Researcher: The target is a glutaredoxin from Pseudomonadota: MEDLKQQMQDLVTLNPVVLFMKGTKSFPTCGFSGRAAQILKACGVNFVDVNVLADPEIVPVLRDFANWPTIPVLYINGEFIGGADIMTEMYQNGELQQKLAGLTRAVA

The starting design is a nanobody: EVQLVESGGGLVQAGGSLGLSCSASGLSLRFYINGWYRQAPGKQREFVARIDRDGSTKYADTVKGRFTISRDNAKNTVYLQMNSLKPEDTAVYYCSSSLEGRAEYWGQGTLVTVSS

Predicted starting complex, target first:
């Protein structure tokens, strides 16, 4: 799965906020993925959602790529951040909002 | 580093068919919404077709039933099959890759000329 691992690297490099999740941001299929998406929406950021269930090869490669055992997985500016529990803690203490500073949706 | 390169344009007679390809490097099309747009001389660029990450498609009313968008993730290429071509289809055709939240990439375009 070296090609898919490189594809994930390219994706997180090219897009400021990437959430690997079960389901989509509009229709999460897992409570942890749903909470992660809700947190990002509450922060007011655009983000790329990757539905890991769309291809059975994604989860094994993502675990190796991120060195992280669970879904969801968040990347900000190419940096691994964590899963739903880490995101919740960072949101509650303001650290997530700080890392997302400058990435909020443009509003005219 | 990201490049989208269209190919397959040319001169074709009305009623004919033509297939366009768009090869991508520097990004993987499977994670993006891929589309085709066209621009006739002196006109604004208009939407032709798109294919979403889940494979669902949408077409402009003017091409529906005649054009088919498809994607081959293994070849990192998106296609536009154009059948029953009309002189009104004459334009420069551009492929695009986009995502909500940031990314928008465009190719250089390929000219399609449909003669009567």
């Amino acid at each position: 799965m070296e090609d898919l691992k490189q594809q994930m690297q390219d994706l997180v490099t090219l897009n400021p906020v990437v959430l690997f999740m079960k389901g989509t941001k509009s229709f999460p299929t897992c409570g942890f993925s749903g909470r992660a998406a809700q947190i990002l929406k509450a922060c007011g950021v655009n983000f790329v959602d990757v539905n890991v269930l769309a291809d059975p090869e994604i989860v094994p490669v993502l675990r190796d790529f991120a060195n992280w055992p669970t879904i969801p997985v968040l990347y900000i500016n190419g940096e691994f951040i964590g899963g739903a529990d880490i995101m919740t803690e960072m949101y509650q203490n303001g650290e997530l909002q700080q890392k997302l500073a400058g990435l909020t949706r443009a509003v005219a | 580093e990201v490049q989208l390169v269209e190919s397959g344009g040319g001169l074709v007679q009305a009623g004919g068919s033509l297939g366009l390809s768009c090869s991508a490097s520097g990004l993987s099309l499977r994670f993006y919404i891929n589309g085709w747009y066209r621009q006739a001389p002196g006109k604004q660029r208009e939407f032709v077709a798109r294919i979403d990450r889940d494979g669902s498609t949408k077409y402009a009313d003017t091409v529906k039933g005649r054009f088919t968008i498809s994607r081959d993730n293994a070849k990192n290429t998106v296609y536009l099959q154009m059948n029953s071509l009309k002189p009104e289809d004459t334009a420069v055709y551009y492929c695009s890759s986009s995502l909500e939240g940031r990314a928008e990439y465009w190719g250089q375009g390929t000219l399609v000329t449909v003669s009567s």

How does it sit on the target?

Modeller: Every structure and binding outcome here is a computational prediction, with no assay behind it. Numbering runs sequentially along each chain, without an antibody scheme.

The binder's CDR1 lies along a target helix. Ser28 rests against the target's Gln7, Phe31 against its Gln7, Leu11 and strand residue Val50, and Tyr32 against its Leu11, with a hydrogen bond to Asn15. The binder's Arg30 meets the target's Leu4, hydrogen-bonds to Gln7 and forms a salt bridge with Asp55. Framework Val2 covers the target's Leu14.

In CDR2, Arg53 pairs with the target's Asp49 through a salt bridge and a backbone hydrogen bond. In CDR3, Leu99 contacts the target's Val48, Glu100 bridges to its Lys25, and Arg102 leans on its Pro16. Each variant is compared with the incumbent, the best design so far.

Researcher: Take R102L, replacing that CDR3 arginine beside the target's Pro16. Would the mutation be worth keeping?

Modeller: Yes, predicted binding improves greatly, and this variant becomes the incumbent. Leu102 settles against the target's Asn46, Phe47 and Val48, and the backbone of binder Gly101 gains a hydrogen bond to Asn46. A shorter, uncharged side chain probably suits this partly nonpolar patch better.

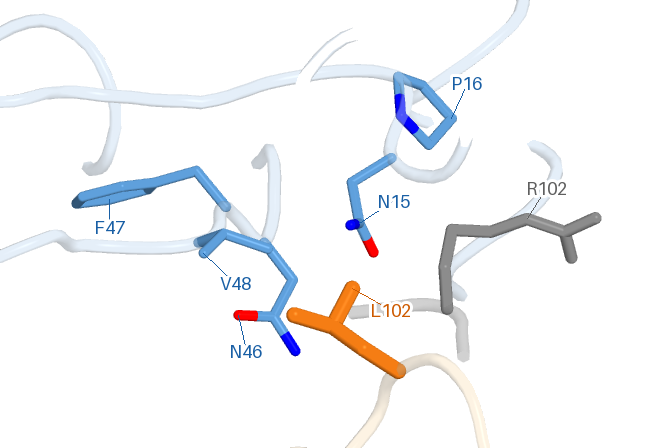
R102L near the target's Pro16, Asn46, Phe47 and Val48, with the old side chain gray, the new one orange and target residues blue. Only one of the repeated predictions is pictured each time, with dashes for its possible hydrogen bonds; the text follows the consensus of the predictions, so the two can differ.

Researcher: The binder's Tyr32 contacts the target's Leu11 and hydrogen-bonds to Asn15. Does Y32W improve binding?

Modeller: No, predicted binding is far worse, and no reliable pose emerges. Tryptophan is bulkier and lacks tyrosine's hydroxyl, so it may be unable to meet both partners.

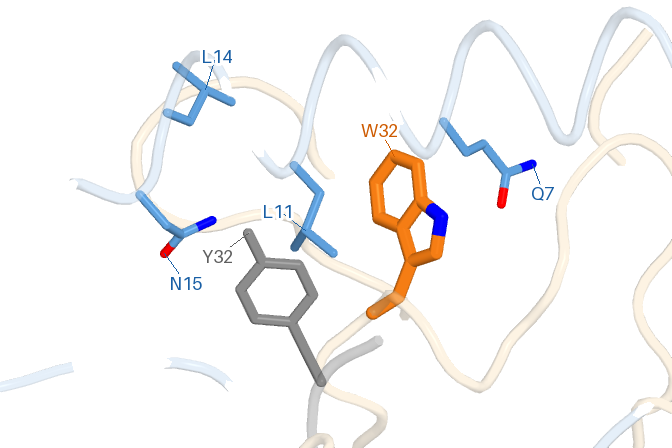
Y32W near the target's Leu11, Leu14 and Asn15.

Researcher: Does L102D do anything to binding? The leucine lies against the target's Asn46, Phe47 and Val48.

Modeller: Yes, it sharply weakens predicted binding and leaves the placement uncertain. A carboxylate is costly to strip of water, and these neighbours offer no positive charge in return, which may be the reason.

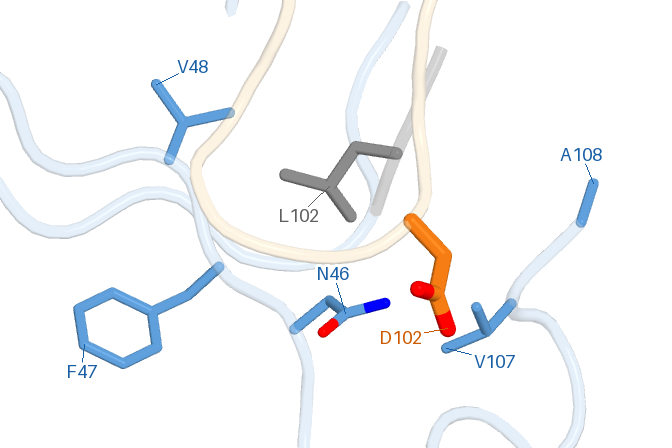
L102D near the target's Asn46, Phe47 and Val48.

Researcher: Y32M replaces the tyrosine at the target's Leu11 and Asn15, while A103T changes a CDR3 alanine that grazes Asn15. True or false: together they cost some binding.

Modeller: True, much predicted binding is lost, with no trustworthy pose. Methionine cannot reproduce tyrosine's ring or hydrogen bond, but the threonine could also contribute.

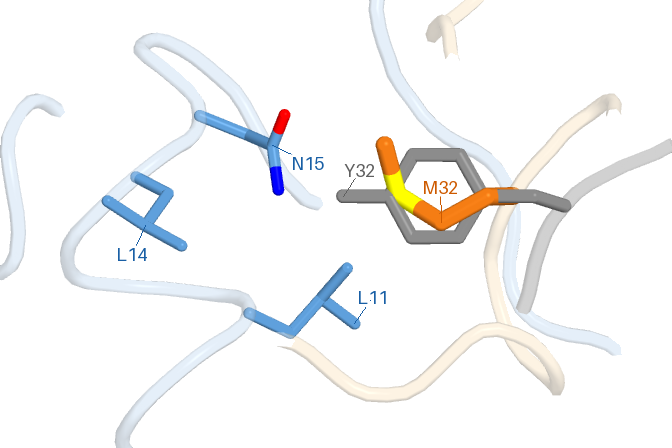
Y32M near the target's Leu11, Leu14 and Asn15.

Researcher: What happens with L102Y, where the incumbent's leucine contacts the target's Asn46, Phe47 and Val48?

Modeller: Predicted binding deteriorates. Tyr102 keeps those contacts, reaches the target's Pro16 and hydrogen-bonds to the Asn46 backbone, but binder Gly101 loses its bond to Asn46. The large ring may nudge the loop out of place, so added contacts need not mean a better fit.

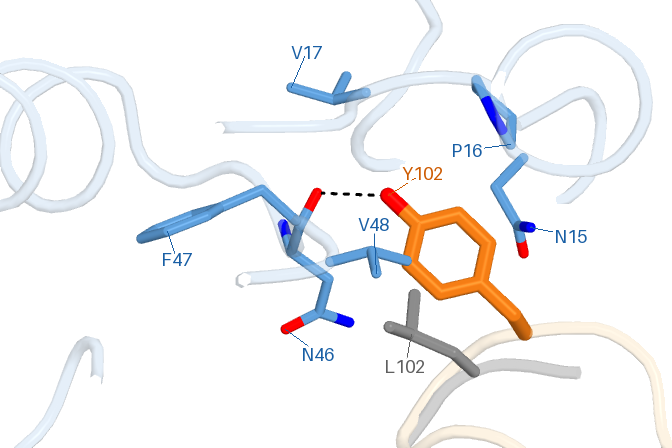
L102Y near the target's Pro16, Asn46, Phe47 and Val48.

Researcher: In CDR1, Leu27 brushes the target's Leu14, and Phe31 contacts its Gln7, Leu11 and Val50. Would L27W with F31I leave binding unaffected?

Modeller: No, predicted binding drops steeply, and the pose is unresolved. Isoleucine may fill the ring's space poorly, or tryptophan may crowd the helix; this variant cannot separate the two.

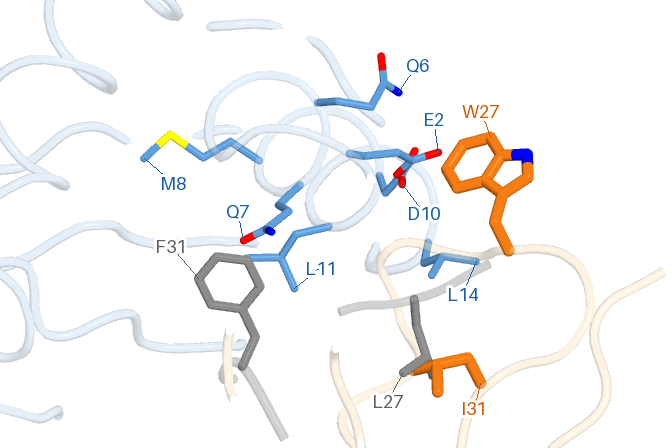
F31I and L27W, overlaid on the earlier design's pose, near the target's Gln7, Leu11 and Leu14.

Researcher: Would Y32L be worth adopting in place of the tyrosine at the target's Leu11 and Asn15?

Modeller: No, predicted binding declines heavily, without a dependable pose. Leucine is hydrophobic enough for Leu11 but cannot hydrogen-bond to Asn15. Since both larger and smaller replacements fare badly, tyrosine's particular shape and hydroxyl probably matter.

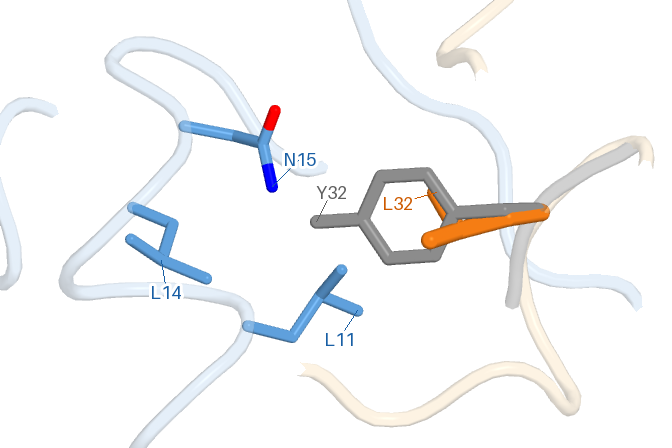
Y32L, overlaid on the earlier design's pose, near the target's Leu11, Leu14 and Asn15.

Researcher: Does F31L alone improve binding? The phenylalanine touches the target's Gln7, Leu11 and Val50.

Modeller: No, predicted binding is much worse, and the binder finds no clear placement. Hydrophobicity alone seems insufficient: the broad, flat ring probably spans the target's helix and strand in a way leucine cannot.

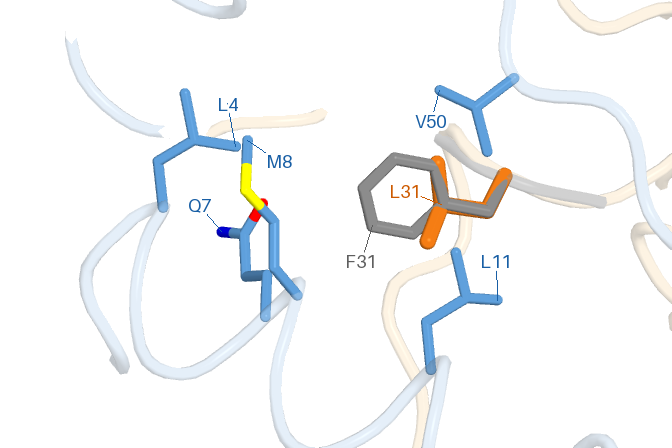
F31L, overlaid on the earlier design's pose, near the target's Gln7, Leu11 and Val50.

Researcher: Tyr105 in CDR3 only skims the target's Leu14. Does Y105A do anything at all?

Modeller: Yes, it weakens predicted binding. Ala105 makes no lasting target contact. Losing so light a touch hardly explains the result; the tyrosine may also support the binder's own loop.

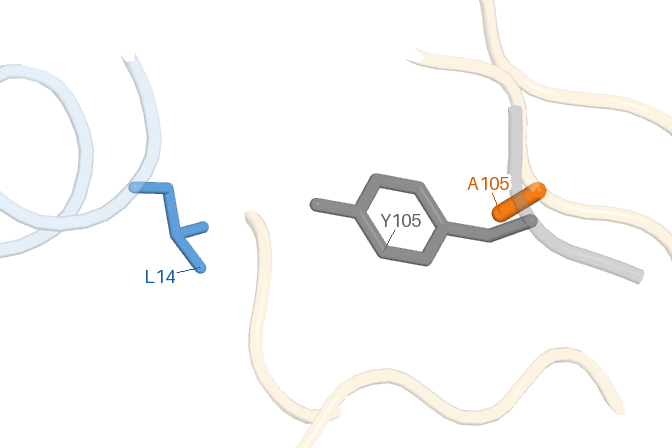
Y105A near the target's Leu14.

Researcher: S28A changes the CDR1 serine against the target's Gln7, and L102S the leucine against its Asn46, Phe47 and Val48. True or false: the pair costs binding.

Modeller: False; predicted binding improves, and this variant is the new incumbent. Ala28 still contacts the target's Gln7, while Ser102 only brushes its Asn15 and Val48. The binder's Glu100 bridges to the target's Lys25, as in the starting design. However, binder Arg53 loses its backbone hydrogen bond to Asp49, Leu99 loosens from Val48, and Gly101 loses its bond to Asn46. These contacts do not readily explain the gain, and neither mutation can be credited alone.

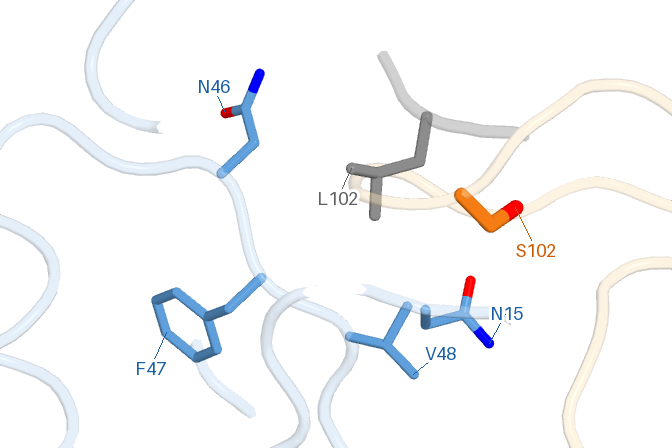
L102S near the target's Asn15, Asn46, Phe47 and Val48.

Researcher: What happens with S102D, given the serine's light contact with the target's Asn15 and Val48?

Modeller: Predicted binding deteriorates badly, with no credible pose. Aspartate has now fared poorly in place of both leucine and serine, suggesting that its charge is the problem.

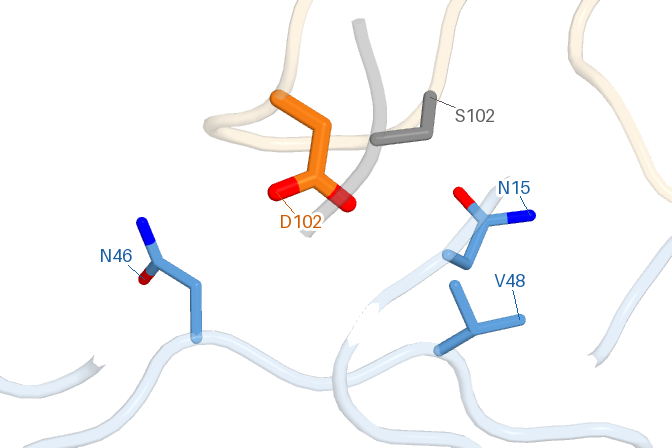
S102D near the target's Asn15, Asn46 and Val48.

Researcher: The binder's Gly101 lightly touches the target's Asn15, Asn46, Phe47 and Val48, and Tyr105 skims its Leu14. Would G101S with Y105E leave binding unaffected?

Modeller: No, predicted binding falls a long way, and the arrangement becomes uncertain. Glycine may permit a close approach or turn that serine hinders, while glutamate puts charge near a nonpolar target residue. Either could be responsible.

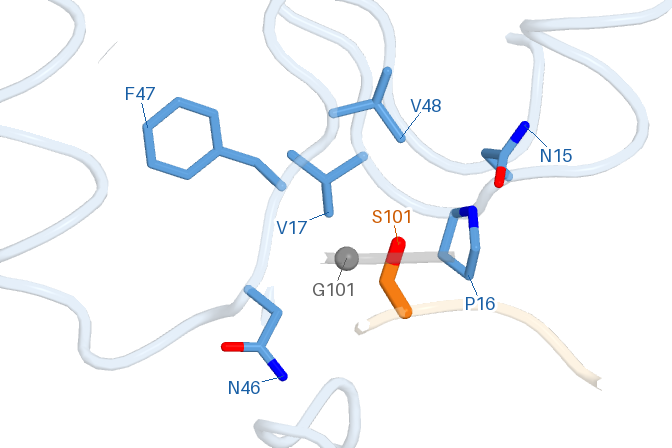
G101S near the target's Asn15, Asn46, Phe47 and Val48.

Researcher: Would Y32L with R53K be worth keeping? The tyrosine meets the target's Leu11 and Asn15, and the arginine bridges to its Asp49.

Modeller: No, predicted binding declines severely, with no settled pose. Y32L alone did the same to the previous incumbent, so this says little about whether lysine can replace arginine.

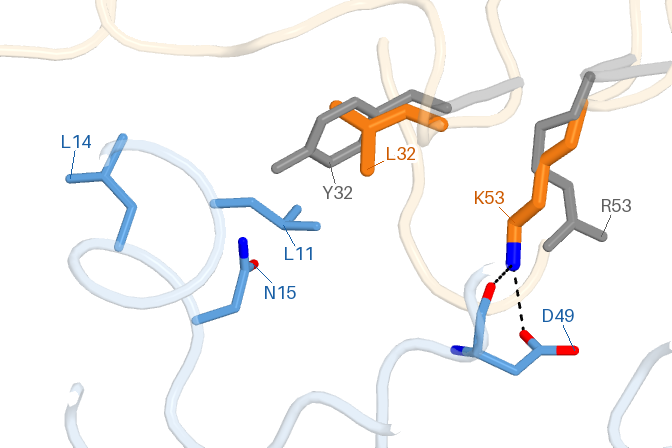
R53K and Y32L near the target's Leu11, Asn15 and Asp49.

Researcher: Lys58 in CDR2 has no persistent target contact, and Glu100 bridges to the target's Lys25. Does K58D with E100G improve binding?

Modeller: No, predicted binding is far worse. Neither new residue holds a target contact, although binder Leu99 again rests against the target's Val48. The lost salt bridge is a plausible cause, but a floppier loop or the charge reversal at binder position 58 could contribute.

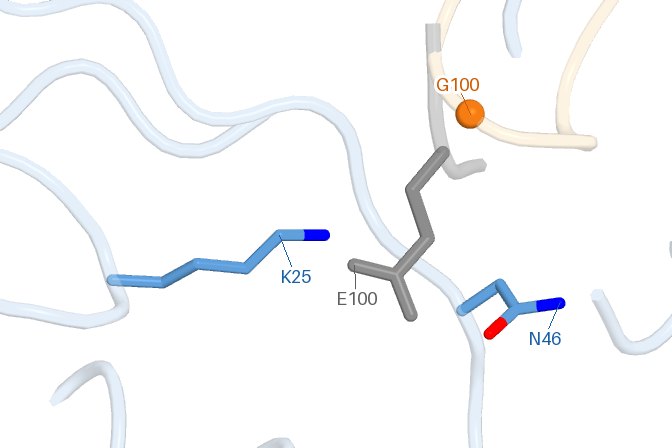
E100G near the target's Lys25 and Asn46.

Researcher: The binder's Arg30 contacts the target's Leu4 and bridges to Asp55, while Tyr105 grazes its Leu14. Do R30Y and Y105N together do anything?

Modeller: Yes, they greatly weaken predicted binding and give no firm pose. Tyrosine cannot supply the charge that pairs with Asp55, but removing Tyr105 was costly earlier too, so the cause remains open.

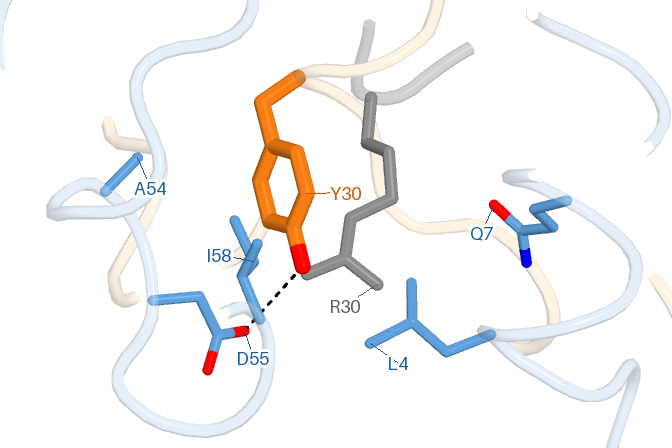
R30Y near the target's Leu4, Gln7 and Asp55.

Researcher: F31H alters the ring against the target's Gln7, Leu11 and Val50, and L99I a CDR3 leucine just reaching its Val48 and Asp49. True or false: they cost binding.

Modeller: True, the predicted loss is large, and the pose is unreliable. Histidine's smaller, polar ring probably suits Leu11 and Val50 poorly, though isoleucine's effect is not isolated.

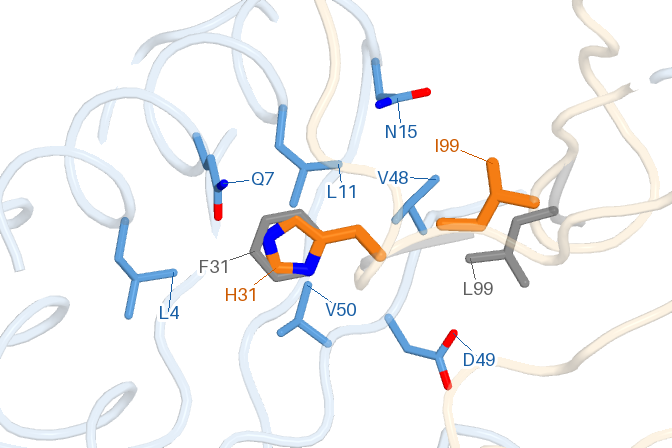
F31H and L99I, overlaid on the earlier design's pose, near the target's Gln7, Leu11, Val48 and Val50.

Researcher: Which design comes out best overall?

Modeller: The one carrying S28A and R102S relative to the start, reached by way of Leu102. It is predicted to bind far better than the starting design, with a confidently modelled interface.

Its sequence is: EVQLVESGGGLVQAGGSLGLSCSASGLALRFYINGWYRQAPGKQREFVARIDRDGSTKYADTVKGRFTISRDNAKNTVYLQMNSLKPEDTAVYYCSSSLEGSAEYWGQGTLVTVSS

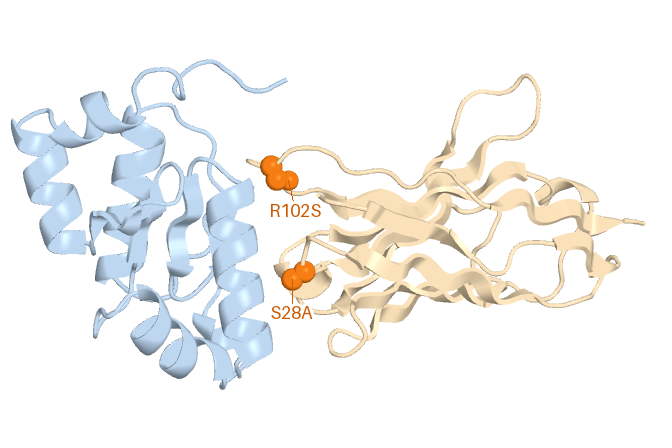
The whole final complex, with the target pale blue, the binder pale orange and side chains that differ from the start as orange spheres.

Researcher: What does this target want from a binder?

Modeller: The predictions favor an aromatic pair in CDR1: Phe31 across the target's Gln7, Leu11 and Val50, and Tyr32 against its Leu11 with a hydrogen bond to Asn15. Alongside them, the binder's Ala28 meets the target's Gln7, and Val2 covers its Leu14. Keeping binder Tyr105 is also favored despite its light contact.

Around this core, the favored design pairs binder Arg30 with target Asp55, Arg53 with Asp49, and Glu100 with Lys25, though no variant isolates the worth of any of these salt bridges. At binder position 102, the predictions prefer a modest, uncharged side chain: leucine, or serine when accompanied by Ala28. They argue against aspartate, arginine or tyrosine there, and against trading Phe31 or Tyr32 for other hydrophobic residues.